User: The target is 3-deoxy-D-manno-octulosonate 8-phosphate phosphatase KdsC.

Target sequence: MIKLIILDVDGCLTNGGLIYSADAIESKIFNVKDGLGISTWIKMGNQVAIITGRNSKIVQRRAEELGIQHIHQGIRDKDRVLKEIVSSLGLSFYEVGAIGDDLNDYNMLSLVGKSFTPNDGVKEIKEIVNKVLTRNGGDGAVREMIDTLVDENDQREEFMAVWI

Starting minibinder: MSPVDKVLFREDPELVMMRNMLRHFLKELAESGDDSEDAREWRAWLERELAEVEAELAPLVVRAREEVAASEGGGAGQ

Backbone model:
Amino acid sequence: MIKLIILDVDGCLTNGGLIYSADAIESKIFNVKDGLGISTWIKMGNQVAIITGRNSKIVQRRAEELGIQHIHQGIRDKDRVLKEIVSSLGLSFYEVGAIGDDLNDYNMLSLVGKSFTPNDGVKEIKEIVNKVLTRNGGDGAVREMIDTLVDENDQREEFMAVWI
Amino acid sequence: MSPVDKVLFREDPELVMMRNMLRHFLKELAESGDDSEDAREWRAWLERELAEVEAELAPLVVRAREEVAASEGGGAGQ
């Protein structure tokens, strides 16, 4: 049973695009259905972690808004951080799901019990993951992953009832 | 869950879940007693998001109330 999901940001929670304002303020576009899925997953007693290579105050704020417990930015060696999180939680890699879209996710995705990539993930990642999602990054791919795991855990009724 | 909420949930379960989640977070924030500037900003954000969701629900609420009234009135005769 998956108890922890690892999220990449750019290309998974977002479409990978960067938006710069004239005053050098970075912008990112997040999907609200991903947000509902993440917050509901957490409320059910599961864990979420972000591991991303970039540093962004926007990502920090979004993660806090959603109640994400583990936020790791500026990470070059994602599989090292993954191992640290899993060990700290007393989990096995079999209990871990992860989504990534690009080559810097390769090693991390190879370690987890269930790996995912958005429909628009790169070819090399699509070839190694357990499931290629039907939604694109930033367009509900993370929500589709959560829905898949909820269904595999036989928890659809619990998920639908969380906020009732 | 109220009869109106049951109809709403049938019609748009995701929107109902979003409304209820935002209400839950607002309730937790109120009960925390946190009156810091960060908490005030967070509350304002939650209130704006909830208002948007409730505005989107409003036409569904009208129809749901009509459906519930029709089903209850047809049985009882009032």

Expert: All structures and outcomes here are computed predictions, so real binding may differ.

User: If the binder carried M17W, would binding suffer?

Expert: Yes, predicted binding suffers badly. M17, in binder helix 2, nestles among target L36, F159, M160 and W163. With tryptophan, no reliable pose emerges, suggesting that this hydrophobic pocket cannot take the bulky ring.

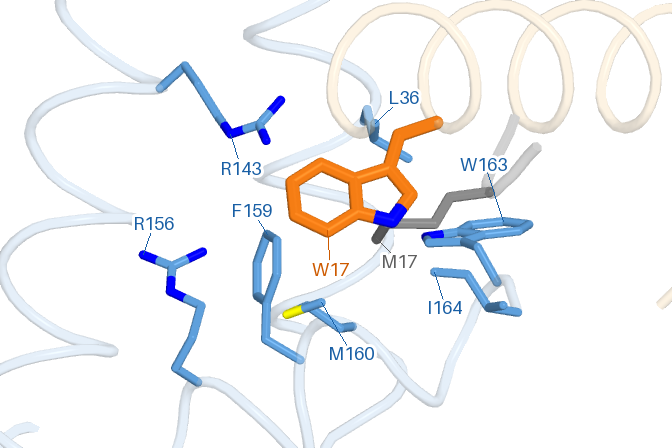
M17W beside target L36, F159, M160 and W163, with the old side chain gray, the new one orange and target residues blue. These views use one predicted model apiece and draw its polar contacts as dashes; only those that persist from model to model count as bonds in the text.

User: Is E14R/H24Y/E28P a gain or a loss?

Expert: A large predicted loss. Binder E14 forms a salt bridge with target R143, binder H24 rests against target W163, and binder E28 has no stable contact. The variant cannot be placed reliably. Charge reversal or proline within helix 2 could be responsible, but neither is isolated.

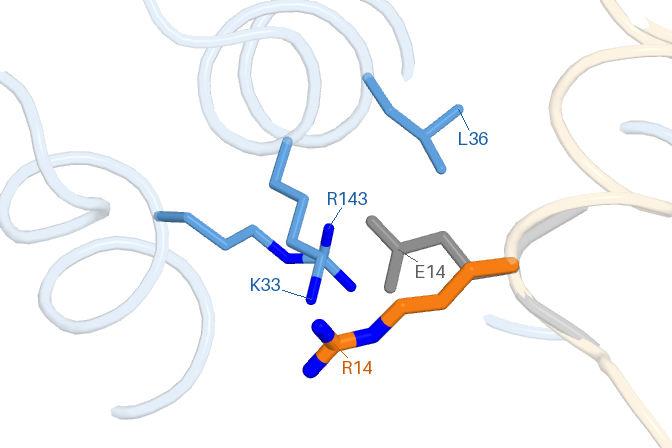
E14R near target K33, L36 and R143, with the variant overlaid on the earlier pose.

User: Does F25Q reduce affinity?

Expert: No, predicted affinity stays about the same. F25 in binder helix 2 only grazes target S39 and W163, while glutamine hydrogen-bonds to the backbone of target E65. The substitution is not kept.

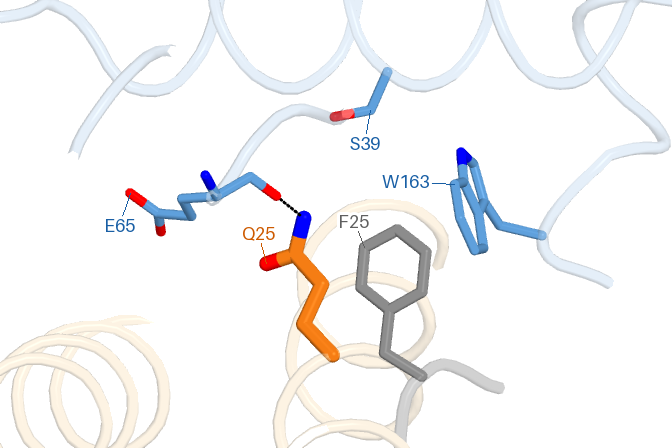
F25Q with target S39, E65 and W163.

User: Would binding suffer with M21L?

Expert: Yes, it is expected to weaken. M21 in binder helix 2 lies against target L36 and W163, and leucine leaves the pose uncertain. Its shorter, branched side chain may fit less well than flexible methionine.

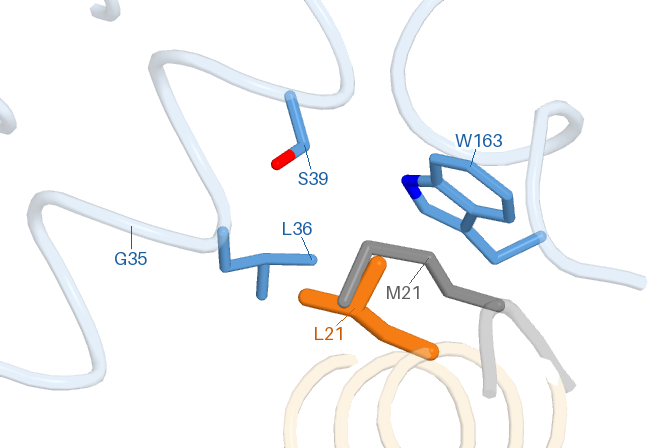
M21L beside target G35, L36, S39 and W163.

User: Does F25R count as a gain or a loss?

Expert: Neither, as modelled. Arginine replaces the ring's glancing contacts with hydrogen bonds to target S39 and the backbone of E65 and L66, perhaps only repaying the cost of shedding water. The starting design remains the running best.

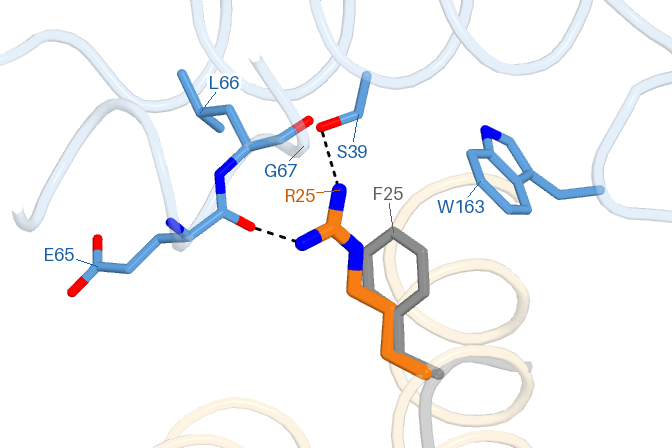
F25R with target S39, E65 and L66.

User: Does M18L lower affinity?

Expert: No, it raises predicted affinity and becomes the running best. Both side chains reach from helix 2 to target V32 and L36, but leucine may fit that nonpolar patch with less flexibility to lose. Binder D38 and E41 also gain salt bridges to target R61.

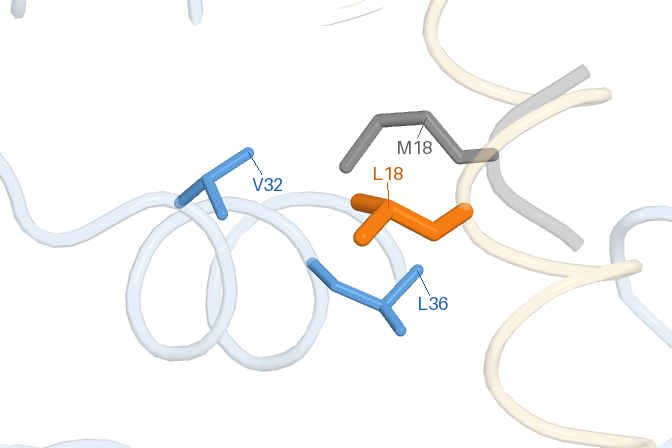
M18L against target V32 and L36.

User: If F25Q were added to M18L, would binding suffer?

Expert: No, modelled binding improves, making M18L/F25Q the running best. Here phenylalanine touches target L66, whereas glutamine lies against target E65. Binder L46 also reaches that glutamate, and binder D34 replaces D38 in pairing with target R61. F25Q made little difference earlier, so its effect appears to depend on the surrounding interface.

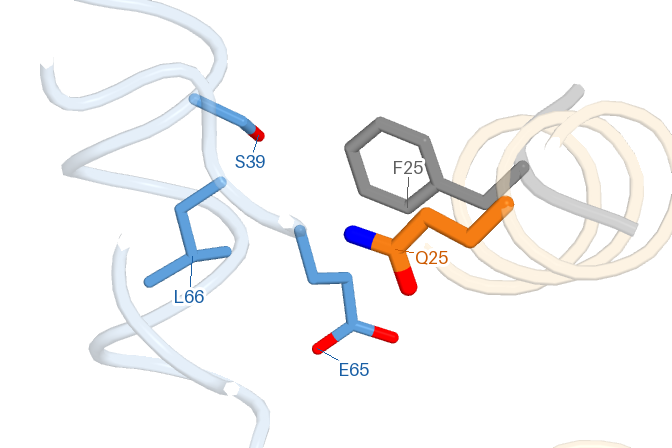
F25Q beside target S39, E65 and L66.

User: Is Q25K a gain or a loss?

Expert: A large computed loss. Lysine trades packing against target E65 for a hydrogen bond to its backbone. Binder L22, W42 and L46 lose their packing with target V32, R61 and E65, respectively. Since arginine was tolerated earlier, this loosening seems a likelier cause than positive charge alone.

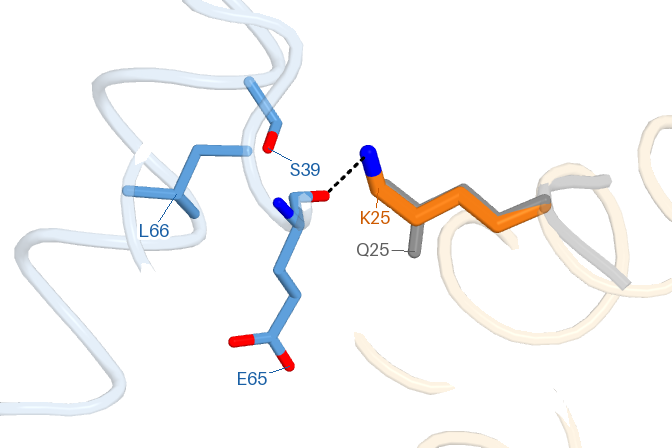
Q25K near target S39, E65 and L66, with the old binder overlaid on the new pose.

User: Does D38E reduce affinity?

Expert: No, expected affinity holds steady. D38 in binder helix 3 forms a salt bridge with target K57, while the longer glutamate only brushes target K57 and R61. That bridge seems dispensable, and the running best is unchanged.

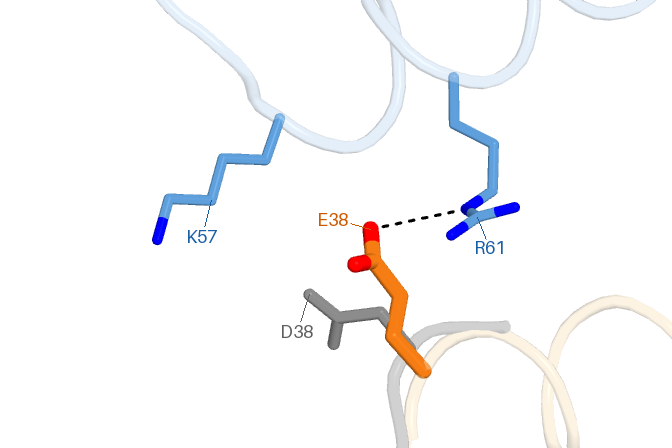
D38E with target K57 and R61.

User: Would A39I hurt binding?

Expert: Yes, predicted binding weakens. A39 in binder helix 3 skims target R61, but isoleucine finds no lasting contact. Binder D34 also loses its salt bridge to that arginine, so the added bulk may disturb the local arrangement.

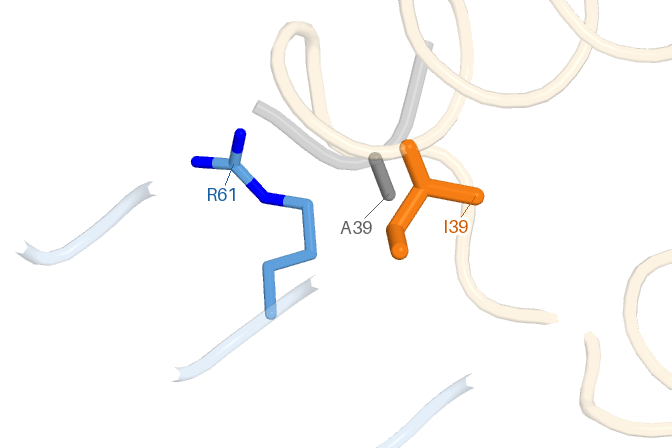
A39I near target R61.

User: Is P13L/H24D/L29W a gain or a loss?

Expert: A heavy loss in the predictions. Along binder helix 2, P13 meets target M160, H24 meets target W163, and L29 just reaches target R61. The variant has no dependable pose. A charge beside the target's tryptophan or extra bulk could be unfavorable, but the effects cannot be separated.

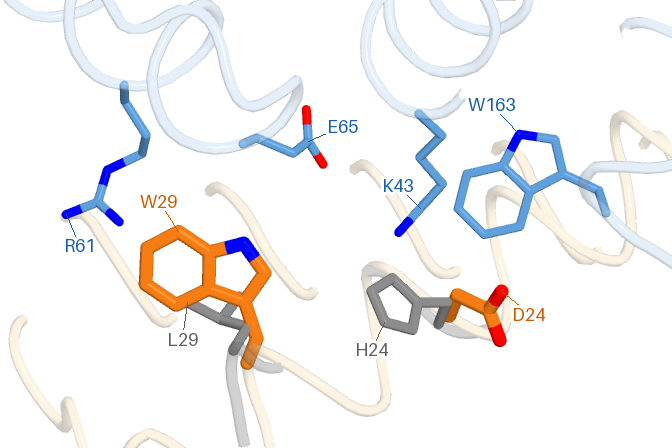
L29W and H24D with target K43, R61, E65 and W163, with the variant overlaid on the earlier pose.

User: Does M1D reduce affinity?

Expert: Yes, computed affinity falls sharply. M1, in the binder's terminal loop, rests on target I164, while aspartate makes no stable contact. A short, charged side chain is probably a poor partner for that hydrophobic residue.

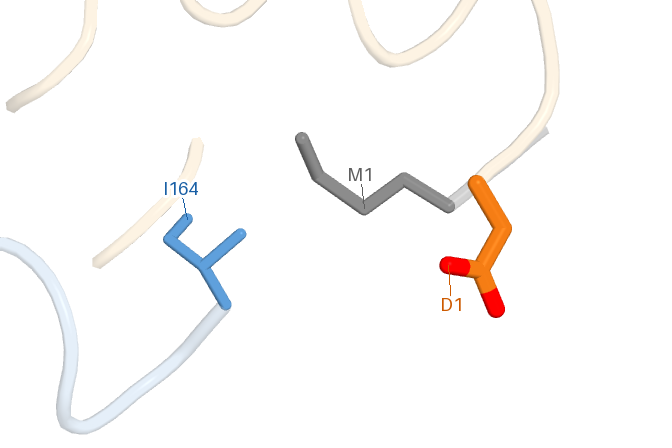
M1D beside target I164.

User: If L18I were made, would binding suffer?

Expert: Yes, modelled binding declines. Both isomers touch target V32 and L36, and binder E14 even gains a salt bridge to target K33, so the contacts do not explain it. Isoleucine's branching next to the backbone may suit the helix less well.

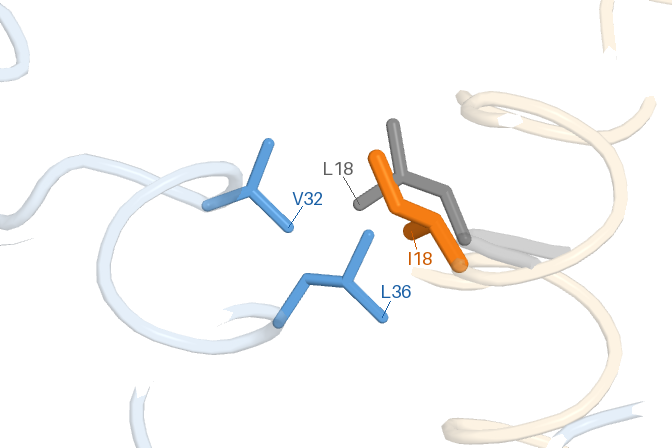
L18I against target V32 and L36.

User: Is Q25F/D38E/E72G a gain or a loss?

Expert: A predicted gain, and all three enter the running best. The restored phenylalanine covers target L66 as well as E65. Binder position 38 switches its salt bridge from target K57 to R61, while position 72 in helix 3 has no stable contact either way. Binder W45 and E49 gain packing against target V32, which binder L22 loses. D38E alone made little difference, and no single substitution can take the credit.

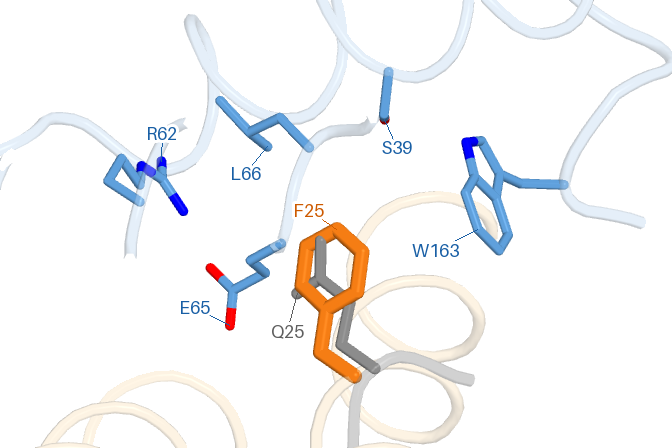
Q25F among target S39, R62, E65, L66 and W163.

User: Does M17L lower affinity?

Expert: Yes, predicted affinity drops steeply. Leucine keeps methionine's contacts with target L36, F159 and M160 but misses W163, and binder E14, F25 and W42 each lose some packing. With tryptophan also faring badly, the pocket seems to favor methionine's slender reach.

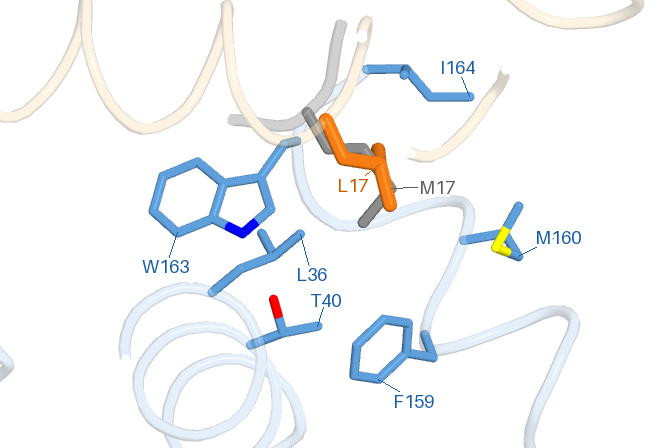
M17L among target L36, F159, M160 and W163.

User: Would binding suffer with F9L/F25Q/W42F?

Expert: Yes, it is expected to suffer greatly. In binder helix 1, F9L keeps target I164 but loses M160. F25Q gives up packing against target E65 and L66 for glancing contacts. In helix 3, binder W42 spans target F30, R61, R62 and E65 and hydrogen-bonds to the last; phenylalanine, lacking the ring NH, keeps only the packing with that glutamate. Reduced aromatic surface is a plausible cause, though each substitution's share is unknown.

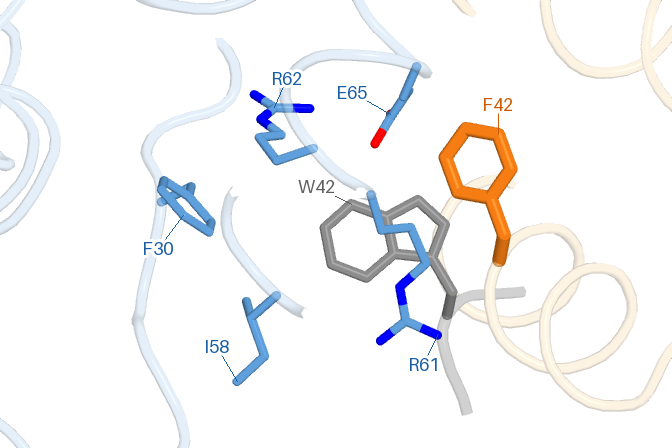
W42F with target F30, I58, R61, R62 and E65.

User: Is A39D a gain or a loss?

Expert: A modelled loss. Aspartate forms a salt bridge with target R61, which alanine scarcely reaches, but binder D34 and E38 lose theirs. Isoleucine here also disrupts the bridge from binder D34, suggesting that a small residue leaves its neighbors better placed.

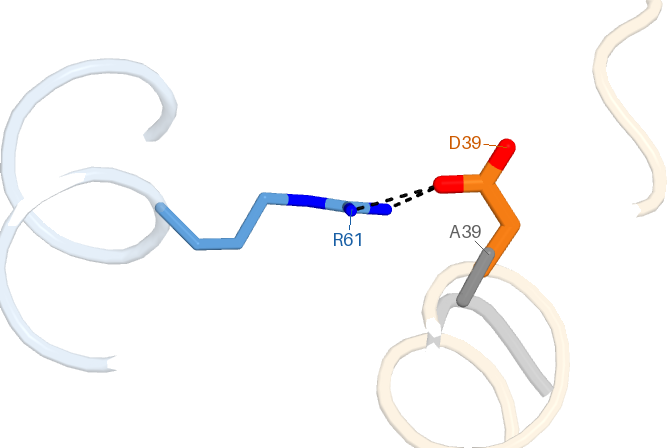
A39D beside target R61.

User: Which design is best overall?

Expert: The design carrying M18L/D38E/E72G, with F25 restored, is predicted to bind far better than the start, and its interface is modelled with confidence.

Final sequence: MSPVDKVLFREDPELVMLRNMLRHFLKELAESGDDSEEAREWRAWLERELAEVEAELAPLVVRAREEVAASGGGGAGQ

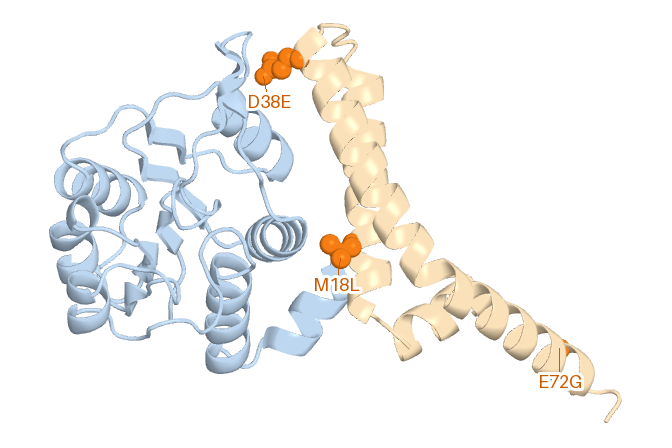
The final complex, with the target pale blue, the binder pale orange and side chains that differ from the start as orange spheres.

User: What does this target want from a binder?

Expert: The predictions favor closely fitted hydrophobic side chains on helix 2: methionine at binder positions 17 and 21 against target L36 and W163, and leucine at 18 against target V32 and L36. Around them, binder M1, F9, P13 and H24 cover target M160, W163 and I164, while binder E14 pairs with target R143.

On the neighboring surface, the favored design sets binder F25, W42 and W45 against the patch formed by target F30, R62, E65 and L66, and offers acidic D34 and E38 to target R61. Binder position 25 also accepts glutamine, depending on context.

The predictions disfavor bulky or branched replacements for the two central methionines, isoleucine at binder position 18, aspartate at 1, lysine at 25 and larger residues at 39. They also give little reason to add a hydrogen bond or salt bridge that displaces existing contacts.